# Fitting a minibinder to a metallo-beta-lactamase domain

A surface that mixes arginines and acidic residues with prolines, alanines and exposed loop backbone poses a chemical problem: a binder must cover the nonpolar patches while compensating the polar groups for the water they lose. The target here, a bacterial metallo-beta-lactamase domain-containing protein, presents such a surface to an 89-residue helical minibinder.

Target sequence: MHEVYALKYAERDTTACQFFYREASHAPITLHYYVWLILGGPQPILVDTGFLDDDARERGIRNYVSPAAMVERAGVKPGEVPIALITHLHYDHWAGHSLFPGAEYWIQKDEVAFWTGPFGRSPAFRPSANPGALARLVTLNYANRVRIIEGDRQVVPGVRVHRVGGHTAGLQIVTVETQRGTVVLTSDASHFYRNVETRQPVQIITSLPEMLQAFETIHALAGAERLIVAGHDPEVAERFKPVDPGIIRIA

Starting binder sequence: RREPTPEELLEIIERAIEEAKRRGILPPDFDNSFKGASQLKNYPTFSEVFEIFKDLFREAGFDDYSEEEASFAFLDAVRLYFFGFPVLV

Backbone model:
Amino acid sequence: MHEVYALKYAERDTTACQFFYREASHAPITLHYYVWLILGGPQPILVDTGFLDDDARERGIRNYVSPAAMVERAGVKPGEVPIALITHLHYDHWAGHSLFPGAEYWIQKDEVAFWTGPFGRSPAFRPSANPGALARLVTLNYANRVRIIEGDRQVVPGVRVHRVGGHTAGLQIVTVETQRGTVVLTSDASHFYRNVETRQPVQIITSLPEMLQAFETIHALAGAERLIVAGHDPEVAERFKPVDPGIIRIA
Amino acid sequence: RREPTPEELLEIIERAIEEAKRRGILPPDFDNSFKGASQLKNYPTFSEVFEIFKDLFREAGFDDYSEEEASFAFLDAVRLYFFGFPVLV
């Protein structure tokens, strides 16, 4: 049976109105930045790669620790991660790919298409990008380091990806079967628990219909056990078991 | 009630940004680049610029807007400043 960990590597203070559709409140909220680690199978599986120190500095993100250091603290050598599931290609999910040089990256076709198409560079989407990391994706693909997938796909027995889109063109979420039930790693299909629980999208999205449908998909996949892991919510540490600084046992 | 035009919103946010620079809330070289967008996103900077915007917005004749309505106007103005178009509320 698989085990799932959330690995916090950075944090950022922001306001409610930036993360909840039709919200006017300037109440402070805190983003946590996570990567997720799936253990208990024959090989570790990483979900997202975070970003590098340069993105933290450029963006005013605080308390940065390398995602590789967090993976190592969780007992896995970063160079020995064989599979990284990439939920989407925003900087905070893709820009740390170089920290995991042994990985094959699983990325949705629609996500690759968006960021190599005409709209990713527009002012509405460009701030979420690290163009250098996106350029490296092409090189990595020609080095046989990228698996471009389409739709819902089994990664290994008990671990699946589900294309939901919405936040980005090809965003995928991850389900992991555990002894406690199905864990749903939502990434940015739900930044905070409030998004999925009230069905209230983030302010900037690529498809509102897909964003709204993604909430229903999350609820259906989670079932009765409700093992939902929000993408950036500090409440993850309250709902699950912190086991070391920055390391939270989900199941 | 009279609603602000995109041109009025852009003017007001540009003035709010210049005042925020004078107060040291924003760096003197702040602009509408992606770095600027990232700098403005952080608390408390976003809210401090909002307070300046709110005063200028009311001074420009929009003094019958609620706090909530002024916040939505601010979001539109910010998006216009960085993206070149407002986002529908």
């Amino acid at each position: 049976m698989h085990e799932v960990y959330a690995l916090k590597y950075a944090e950022r203070d922001t306001t409610a109105c930036q993360f909840f559709y039709r919200e006017a409140s300037h109440a402070p909220i805190t983003l946590h930045y996570y990567v997720w680690l799936i253990l208990g199978g024959p090989q570790p599986i990483l979900v997202d790669t975070g970003f590098l120190d340069d993105d933290a500095r450029e963006r005013g993100i605080r308390n940065y620790v390398s995602p590789a250091a967090m993976v190592e603290r969780a007992g896995v050598k970063p160079g020995e991660v064989p599979i990284a599931l990439i939920t989407h290609l925003h900087y905070d999910h893709w820009a740390g790919h170089s920290l995991f040089p042994g990985a094959e990256y699983w990325i949705q076709k629609d996500e690759v298409a968006f960021w190599t198409g005409p709209f990713g560079r527009s002012p509405a989407f460009r701030p979420s990008a690290n163009p250098g990391a996106l350029a490296r994706l092409v090189t990595l693909n020609y080095a046989n380091r990228v698996r471009i997938i389409e739709g819902d796909r089994q990664v290994v027995p008990g671990v699946r990806v589900h294309r939901v889109g919405g936040h980005t063109a090809g965003l995928q979420i991850v389900t992991v079967e555990t002894q406690r039930g199905t864990v749903v790693l939502t990434s940015d299909a739900s930044h905070f628990y409030r998004n999925v629980e009230t069905r209230q999208p983030v302010q900037i999205i690529t498809s509102l219909p897909e964003m709204l449908q993604a909430f229903e998909t999350i609820h259906a996949l989670a079932g009765a056990e409700r093992l939902i892991v929000a993408g950036h919510d500090p409440e993850v540490a309250e709902r699950f078991k912190p086991v070391d600084p920055g390391i939270i046992r989900i199941a | 009630r009279r609603e602000p035009t995109p041109e009025e919103l852009l003017e007001i946010i540009e003035r709010a940004i210049e005042e925020a620079k004078r107060r040291g809330i924003l760096p003197p070289d702040f602009d509408n680049s992606f770095k600027g967008a990232s700098q403005l996103k952080n608390y408390p900077t976003f809210s401090e610029v909002f307070e300046i915007f709110k005063d200028l917005f009311r001074e420009a004749g929009f003094d019958d807007y609620s706090e909530e309505e002024a916040s939505f106007a601010f979001l539109d103005a910010v998006r216009l400043y960085f993206f070149g178009f407002p986002v529908l509320v």

All structures and effects on binding are computed rather than measured, and may be mistaken. Each candidate is made from the baseline, the best design so far, and compared with it. Mutations always refer to the binder.

## 1. K35D/R79N

K35D/R79N is predicted to destabilize the complex greatly. In the starting design, K35 on helix 2 forms a salt bridge with target E58, while R79 on helix 4 only grazes target Q203. Aspartate would face E58 with a like charge, a plausible cause, but the candidate cannot be placed reliably on the target and neither mutation is tested alone.

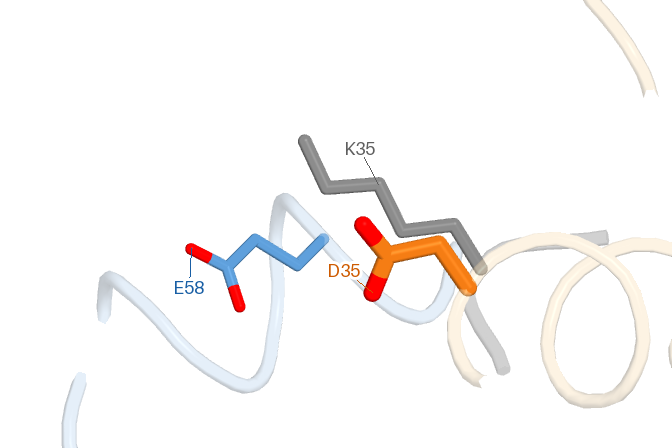
K35D beside target E58, with the old side chain in gray, the new one in orange and the target in blue. Throughout, dashed lines are the polar contacts of just the one model drawn; the text follows the consensus of the predictions, so the two can differ.

## 2. F46S/S71N

With F46S/S71N, the design is less likely to bind, by the model. F46 on helix 3 lies against target C17, Q18 and H26, whereas serine scarcely reaches T15 and H26. On helix 4, N71 preserves the hydrogen bonds that S71 makes to target H26 and the backbone of A24. Elsewhere, binder K41 and S47 lose hydrogen bonds. Reduced nonpolar coverage at position 46 may be responsible, although N71 could contribute.

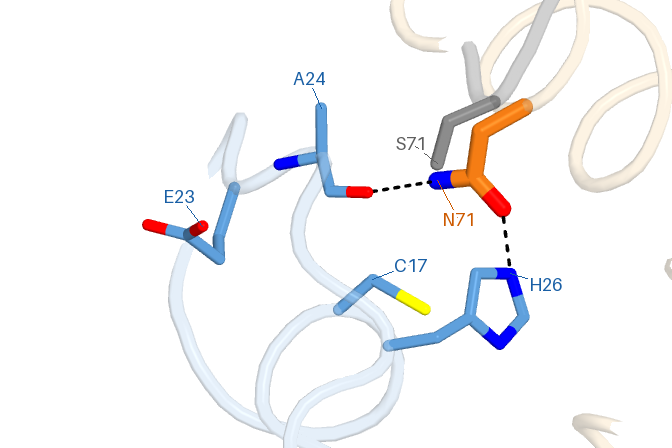
S71N with target C17, E23, A24 and H26.

## 3. E68F/L75P

The model makes E68F/L75P far less likely to bind. Both positions lie on helix 4, where E68 rests against target A24 and L75 against target C17. Proline lacks the amide hydrogen needed for helical hydrogen bonding, so it may distort this stretch of the interface. No dependable bound structure emerges to confirm that reading.

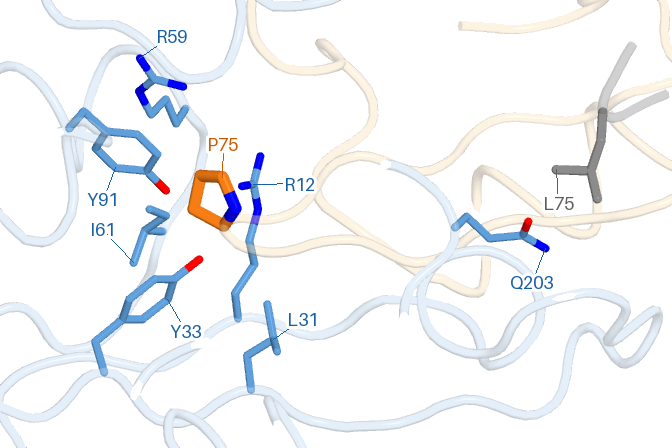
L75P, superimposed on the baseline pose, with target residues including R12, R59, Y91 and Q203.

## 4. Y43E/F85Y

A large destabilization of the complex is predicted for Y43E/F85Y. Binder loop residue Y43 pairs its backbone with that of target D13 and fits against D13, T14 and P28. Binder F85 merely brushes target A124. The candidate's placement is uncertain, but replacing the well-seated tyrosine ring with a carboxylate seems the costlier change.

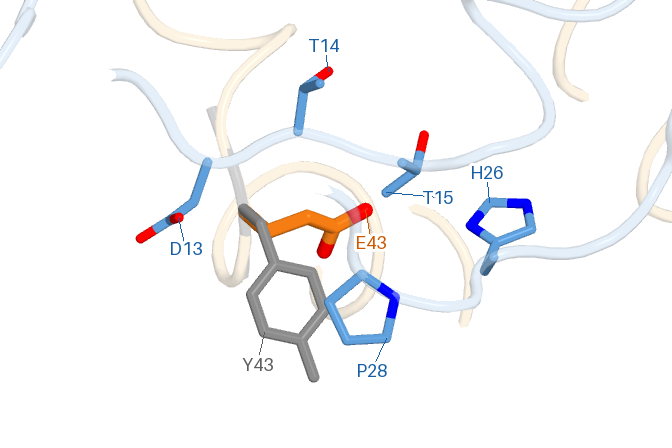
Y43E, overlaid on the baseline pose, with target D13, T14, T15, H26 and P28.

## 5. E68D/F74A

E68D/F74A is much less likely to bind, by the model, so the starting design remains the baseline. Both mutations shorten helix 4 side chains: E68 touches target A24, and F74 joins binder F46 and F50 around target H26. Alanine would probably leave a gap beside that histidine, although the model finds no convincing arrangement of the two proteins.

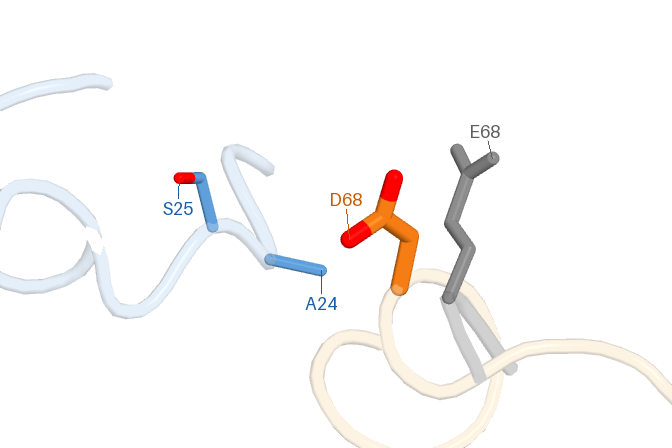
E68D near target A24 and S25.

## 6. F34Y/F72M

F34Y/F72M is predicted to stabilize the complex and becomes the baseline. On helix 2, Y34 covers target R126 and P127 just as phenylalanine does. On helix 4, M72 retains contact with target R22 and A24 but gives up E23. Flexible methionine may fit this loop more comfortably, but the contacts do not explain the gain.

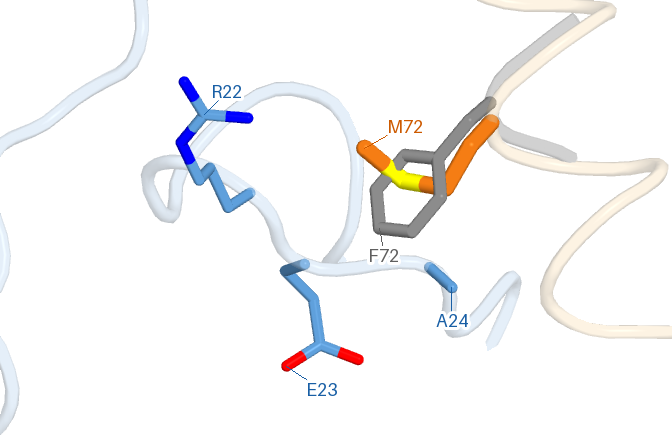
F72M with target R22, E23 and A24.

## 7. Y34F/S38W

Y34F/S38W makes the design more likely to bind, by the model. S38 on helix 2 hydrogen-bonds to target R12. Tryptophan instead lies against target R12, R59, Y91 and P127 and donates a hydrogen bond to the P127 backbone. The restored F34 reaches target R59 as well as R126 and P127.

Arginine offers a flat guanidinium group and a hydrocarbon stem, both good partners for an indole ring. This suggests a role for W38, though its effect is not isolated. Both mutations are carried forward, alongside M72.

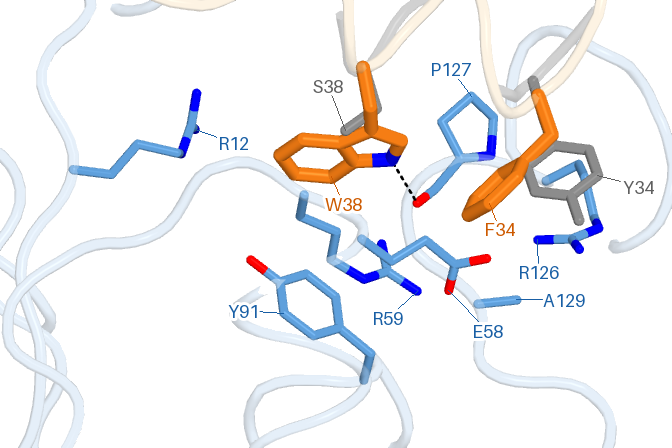
S38W and Y34F among target R12, R59, Y91, R126 and P127.

## 8. F34D/L80E

F34D/L80E is predicted to leave the stability of the complex about the same, and the baseline is kept. D34 still touches target R126 and P127, loses R59 and forms a salt bridge with R126. Binder W38 no longer rests on target P127. Position 80 has no persistent target contact with either side chain. The new ion pair may offset the lost packing.

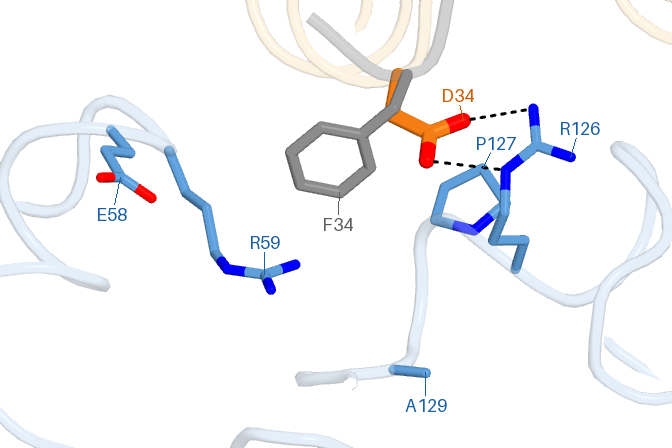
F34D with target R59, R126 and P127.

## 9. F34M/F46K

For F34M/F46K, the prediction is a strongly destabilized complex. M34 keeps only target P127, and K46 touches target T15 in place of C17, Q18 and H26. Binder W38 also loses its hold on target P127, and binder N42 its hydrogen bond to target R12. New contacts from binder F83 and F85 apparently cannot make up for loosening both helix 2 and helix 3.

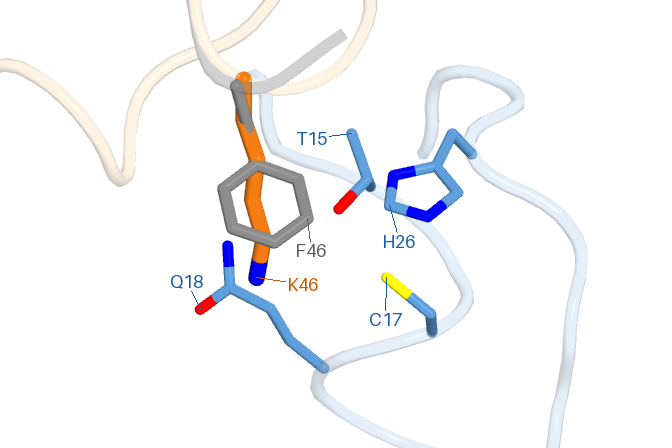
F46K with target T15, C17, Q18 and H26.

## 10. F46L/S47Y

The pair F46L/S47Y is predicted to stabilize the complex, and both mutations join the baseline. L46 keeps target Q18 and H26 while releasing C17. Y47 lies against target H26 without the hydrogen bond that serine makes. Nearby, binder N42 gains a hydrogen bond to the backbone of target G60, and binder Y43 reaches target T15. Redistributing bulk along helix 3 may let the preceding loop sit more closely.

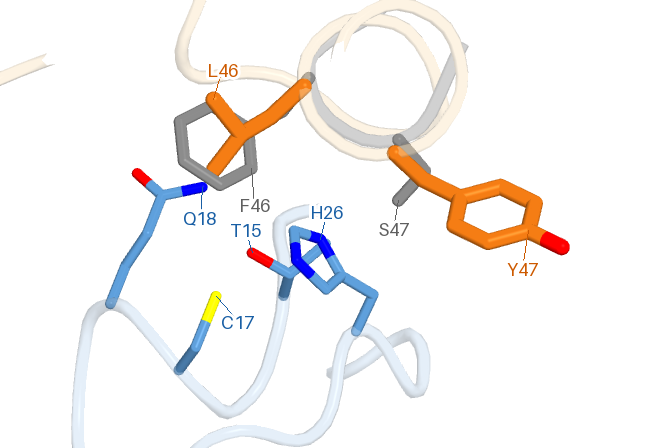
F46L and S47Y with target T15, C17, Q18 and H26.

## 11. M72E/L75P

By the model, M72E/L75P is far less likely to bind. In the baseline, M72 touches target R22 and A24, and L75 touches target C17. The candidate has no trustworthy bound geometry. Glutamate could in principle pair with R22, but this result echoes candidate 3, making proline within helix 4 the shared suspect.

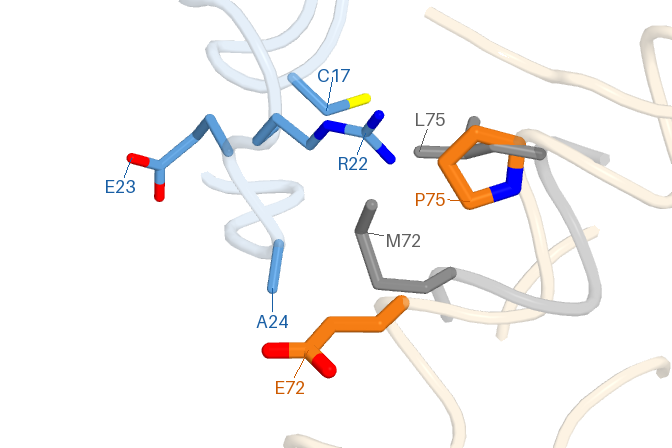
M72E and L75P with target C17, R22, E23 and A24.

## 12. W38D/K41E

W38D/K41E is predicted to destabilize the complex severely. The charges look complementary: D38 forms salt bridges with target R12 and R59, and E41 pairs with R12 while keeping its backbone hydrogen bonds to target T14 and Q18. However, the indole's contacts with target Y91 and P127 disappear, and binder F34 and N42 also lose contacts. Exposed salt bridges compete with water and probably repay too little of this loss.

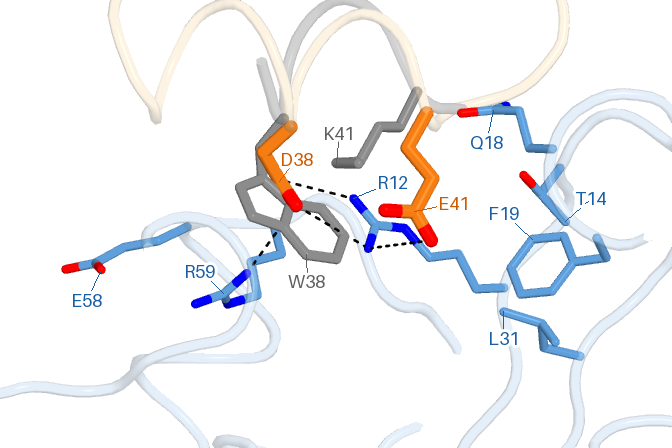
W38D and K41E with target R12, T14, Q18 and R59.

## 13. F50Q/S71W

Introducing F50Q/S71W leaves the design much less likely to bind, by the model. F50 on helix 3 flanks target H26, while the small S71 hydrogen-bonds to that histidine and to the backbone of target A24. Tryptophan could crowd this space, and glutamine removes an aromatic neighbor. Both explanations are tentative because the candidate's position on the target is unresolved.

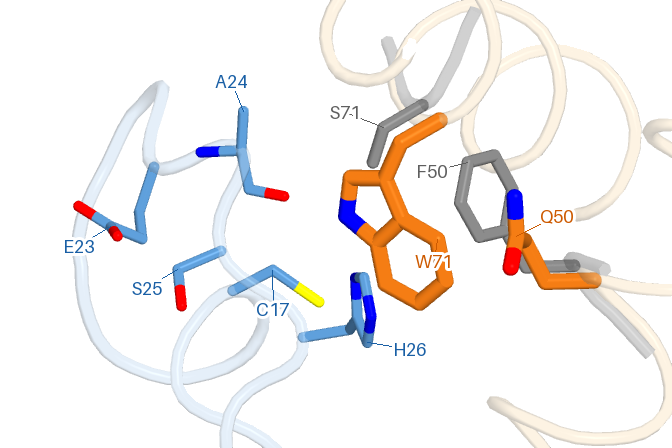
S71W and F50Q with target C17, A24, S25 and H26.

## 14. Y47E/F83R

The complex is predicted to be greatly destabilized by Y47E/F83R. E47 stays against target H26 and adds a hydrogen bond, but binder L46 loses that histidine. On helix 4, F83 covers target P123 and A124, whereas arginine only skims P123, leaving binder F85 to meet A124. Binder F34 and N42 lose contacts too. Charged groups may be poor replacements for rings at one or both sites.

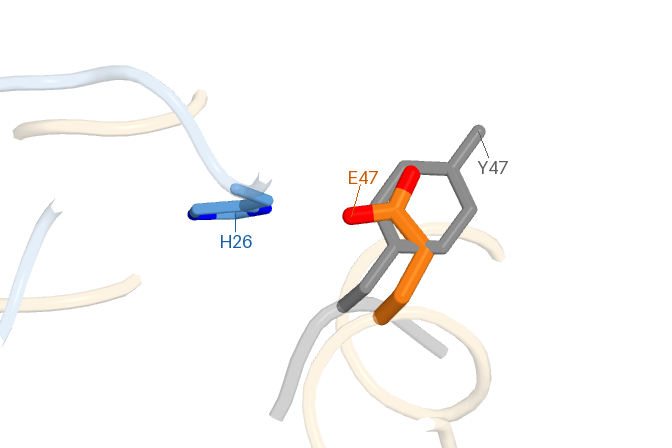
Y47E beside target H26.

## 15. F82K/F83Y

F82K/F83Y is far less likely to bind, according to the model. Binder F82 has only marginal contact with target P123, while F83 sits against P123 and A124. Adding a charge and a hydroxyl near this nonpolar patch may be costly, or lysine may disturb the binder's own fold. Without a reliable complex, these possibilities cannot be separated.

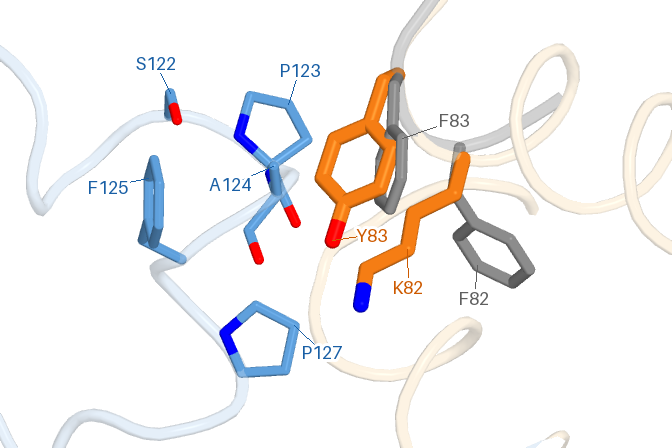
F83Y and F82K, superimposed on the baseline pose, with target P123, A124 and F125.

## 16. N42D/F83L

N42D/F83L is predicted to destabilize the complex sharply. Binder loop residue N42 hydrogen-bonds to target R12 and the backbone of R59 and G60. Aspartate has a similar shape but lacks the side-chain donor, and leucine offers less surface than phenylalanine to target P123 and A124. Either change could matter, and the model settles on no clear binding mode.

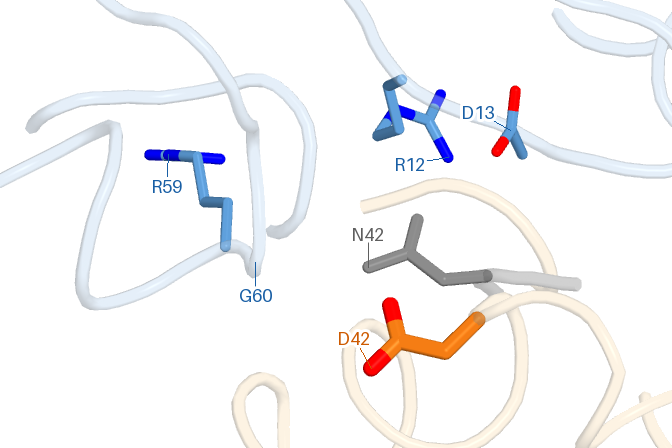
N42D, overlaid on the baseline pose, with target R12, D13, R59 and G60.

## 17. F34M/Y47T

With F34M/Y47T, binding is less likely, by the model. M34 retains target R126 and P127 but loses R59. T47 still touches target H26 and gains a hydrogen bond to it. These contacts explain little, since candidate 8 loses the same R59 contact with no net penalty. The smaller surface of threonine is one possible cause.

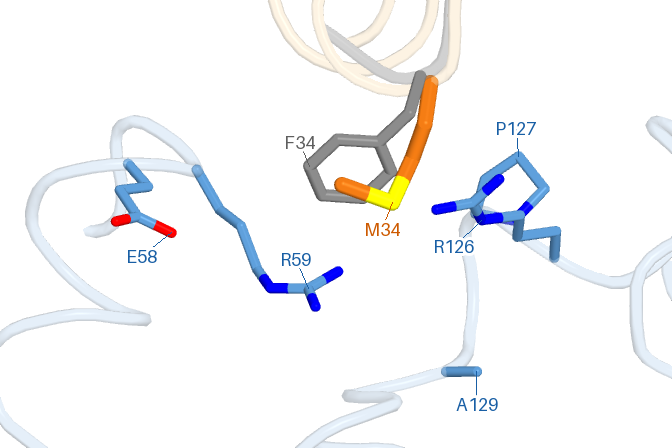
F34M with target R59, R126 and P127.

## 18. K41D/S71N

K41D/S71N is predicted to destabilize the complex and is not retained. D41 hydrogen-bonds to target R12, T14 and Q18, and N71 preserves the bonds to target A24 and H26. Binder R79 gains a hydrogen bond to target Q203. Meanwhile, binder W38 exchanges target R12 and Y91 for E58, and binder F34 loses target R59. This altered aromatic packing may outweigh the added bonds, although S71N, shared with candidate 2, may carry its own cost.

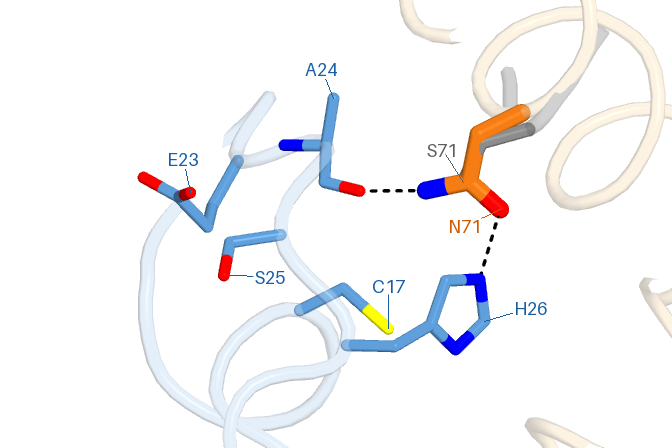
S71N with target C17, E23, A24, S25 and H26.

## What the target asks of a binder

The best design is candidate 10, which differs from the start by S38W/F46L/S47Y/F72M and is far more likely to bind, by the model.

Its sequence: RREPTPEELLEIIERAIEEAKRRGILPPDFDNSFKGAWQLKNYPTLYEVFEIFKDLFREAGFDDYSEEEASMAFLDAVRLYFFGFPVLV

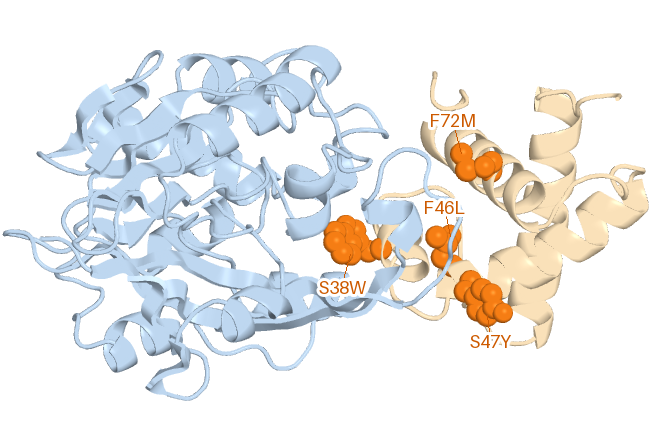
The whole final complex, with the target in pale blue, the binder in pale orange and side chains that differ from the start as orange spheres.

Because the mutations come in pairs, preferences at single positions remain inferences. On helix 2, the predictions favor tryptophan at 38, against target R12, R59 and Y91. Phenylalanine suits position 34, though aspartate appears tolerated there. In the following loop, they favor keeping the amide of N42 for target R12, R59 and G60, and the ring of Y43 along target D13 to T15.

Around target H26, the predictions favor nonpolar and aromatic side chains, supplied by binder L46, Y47, F50 and F74, with a small hydrogen-bonding serine at 71. Helix 4 adds M72 against target R22 and A24, L75 against target C17, and F83 against target P123 and A124.

The predictions argue against proline within helix 4, a negative charge facing target E58, and small or charged replacements for the side chains around target H26. Even beside the target's arginines, added salt bridges and hydrogen bonds do not ensure better predicted binding when close packing is lost.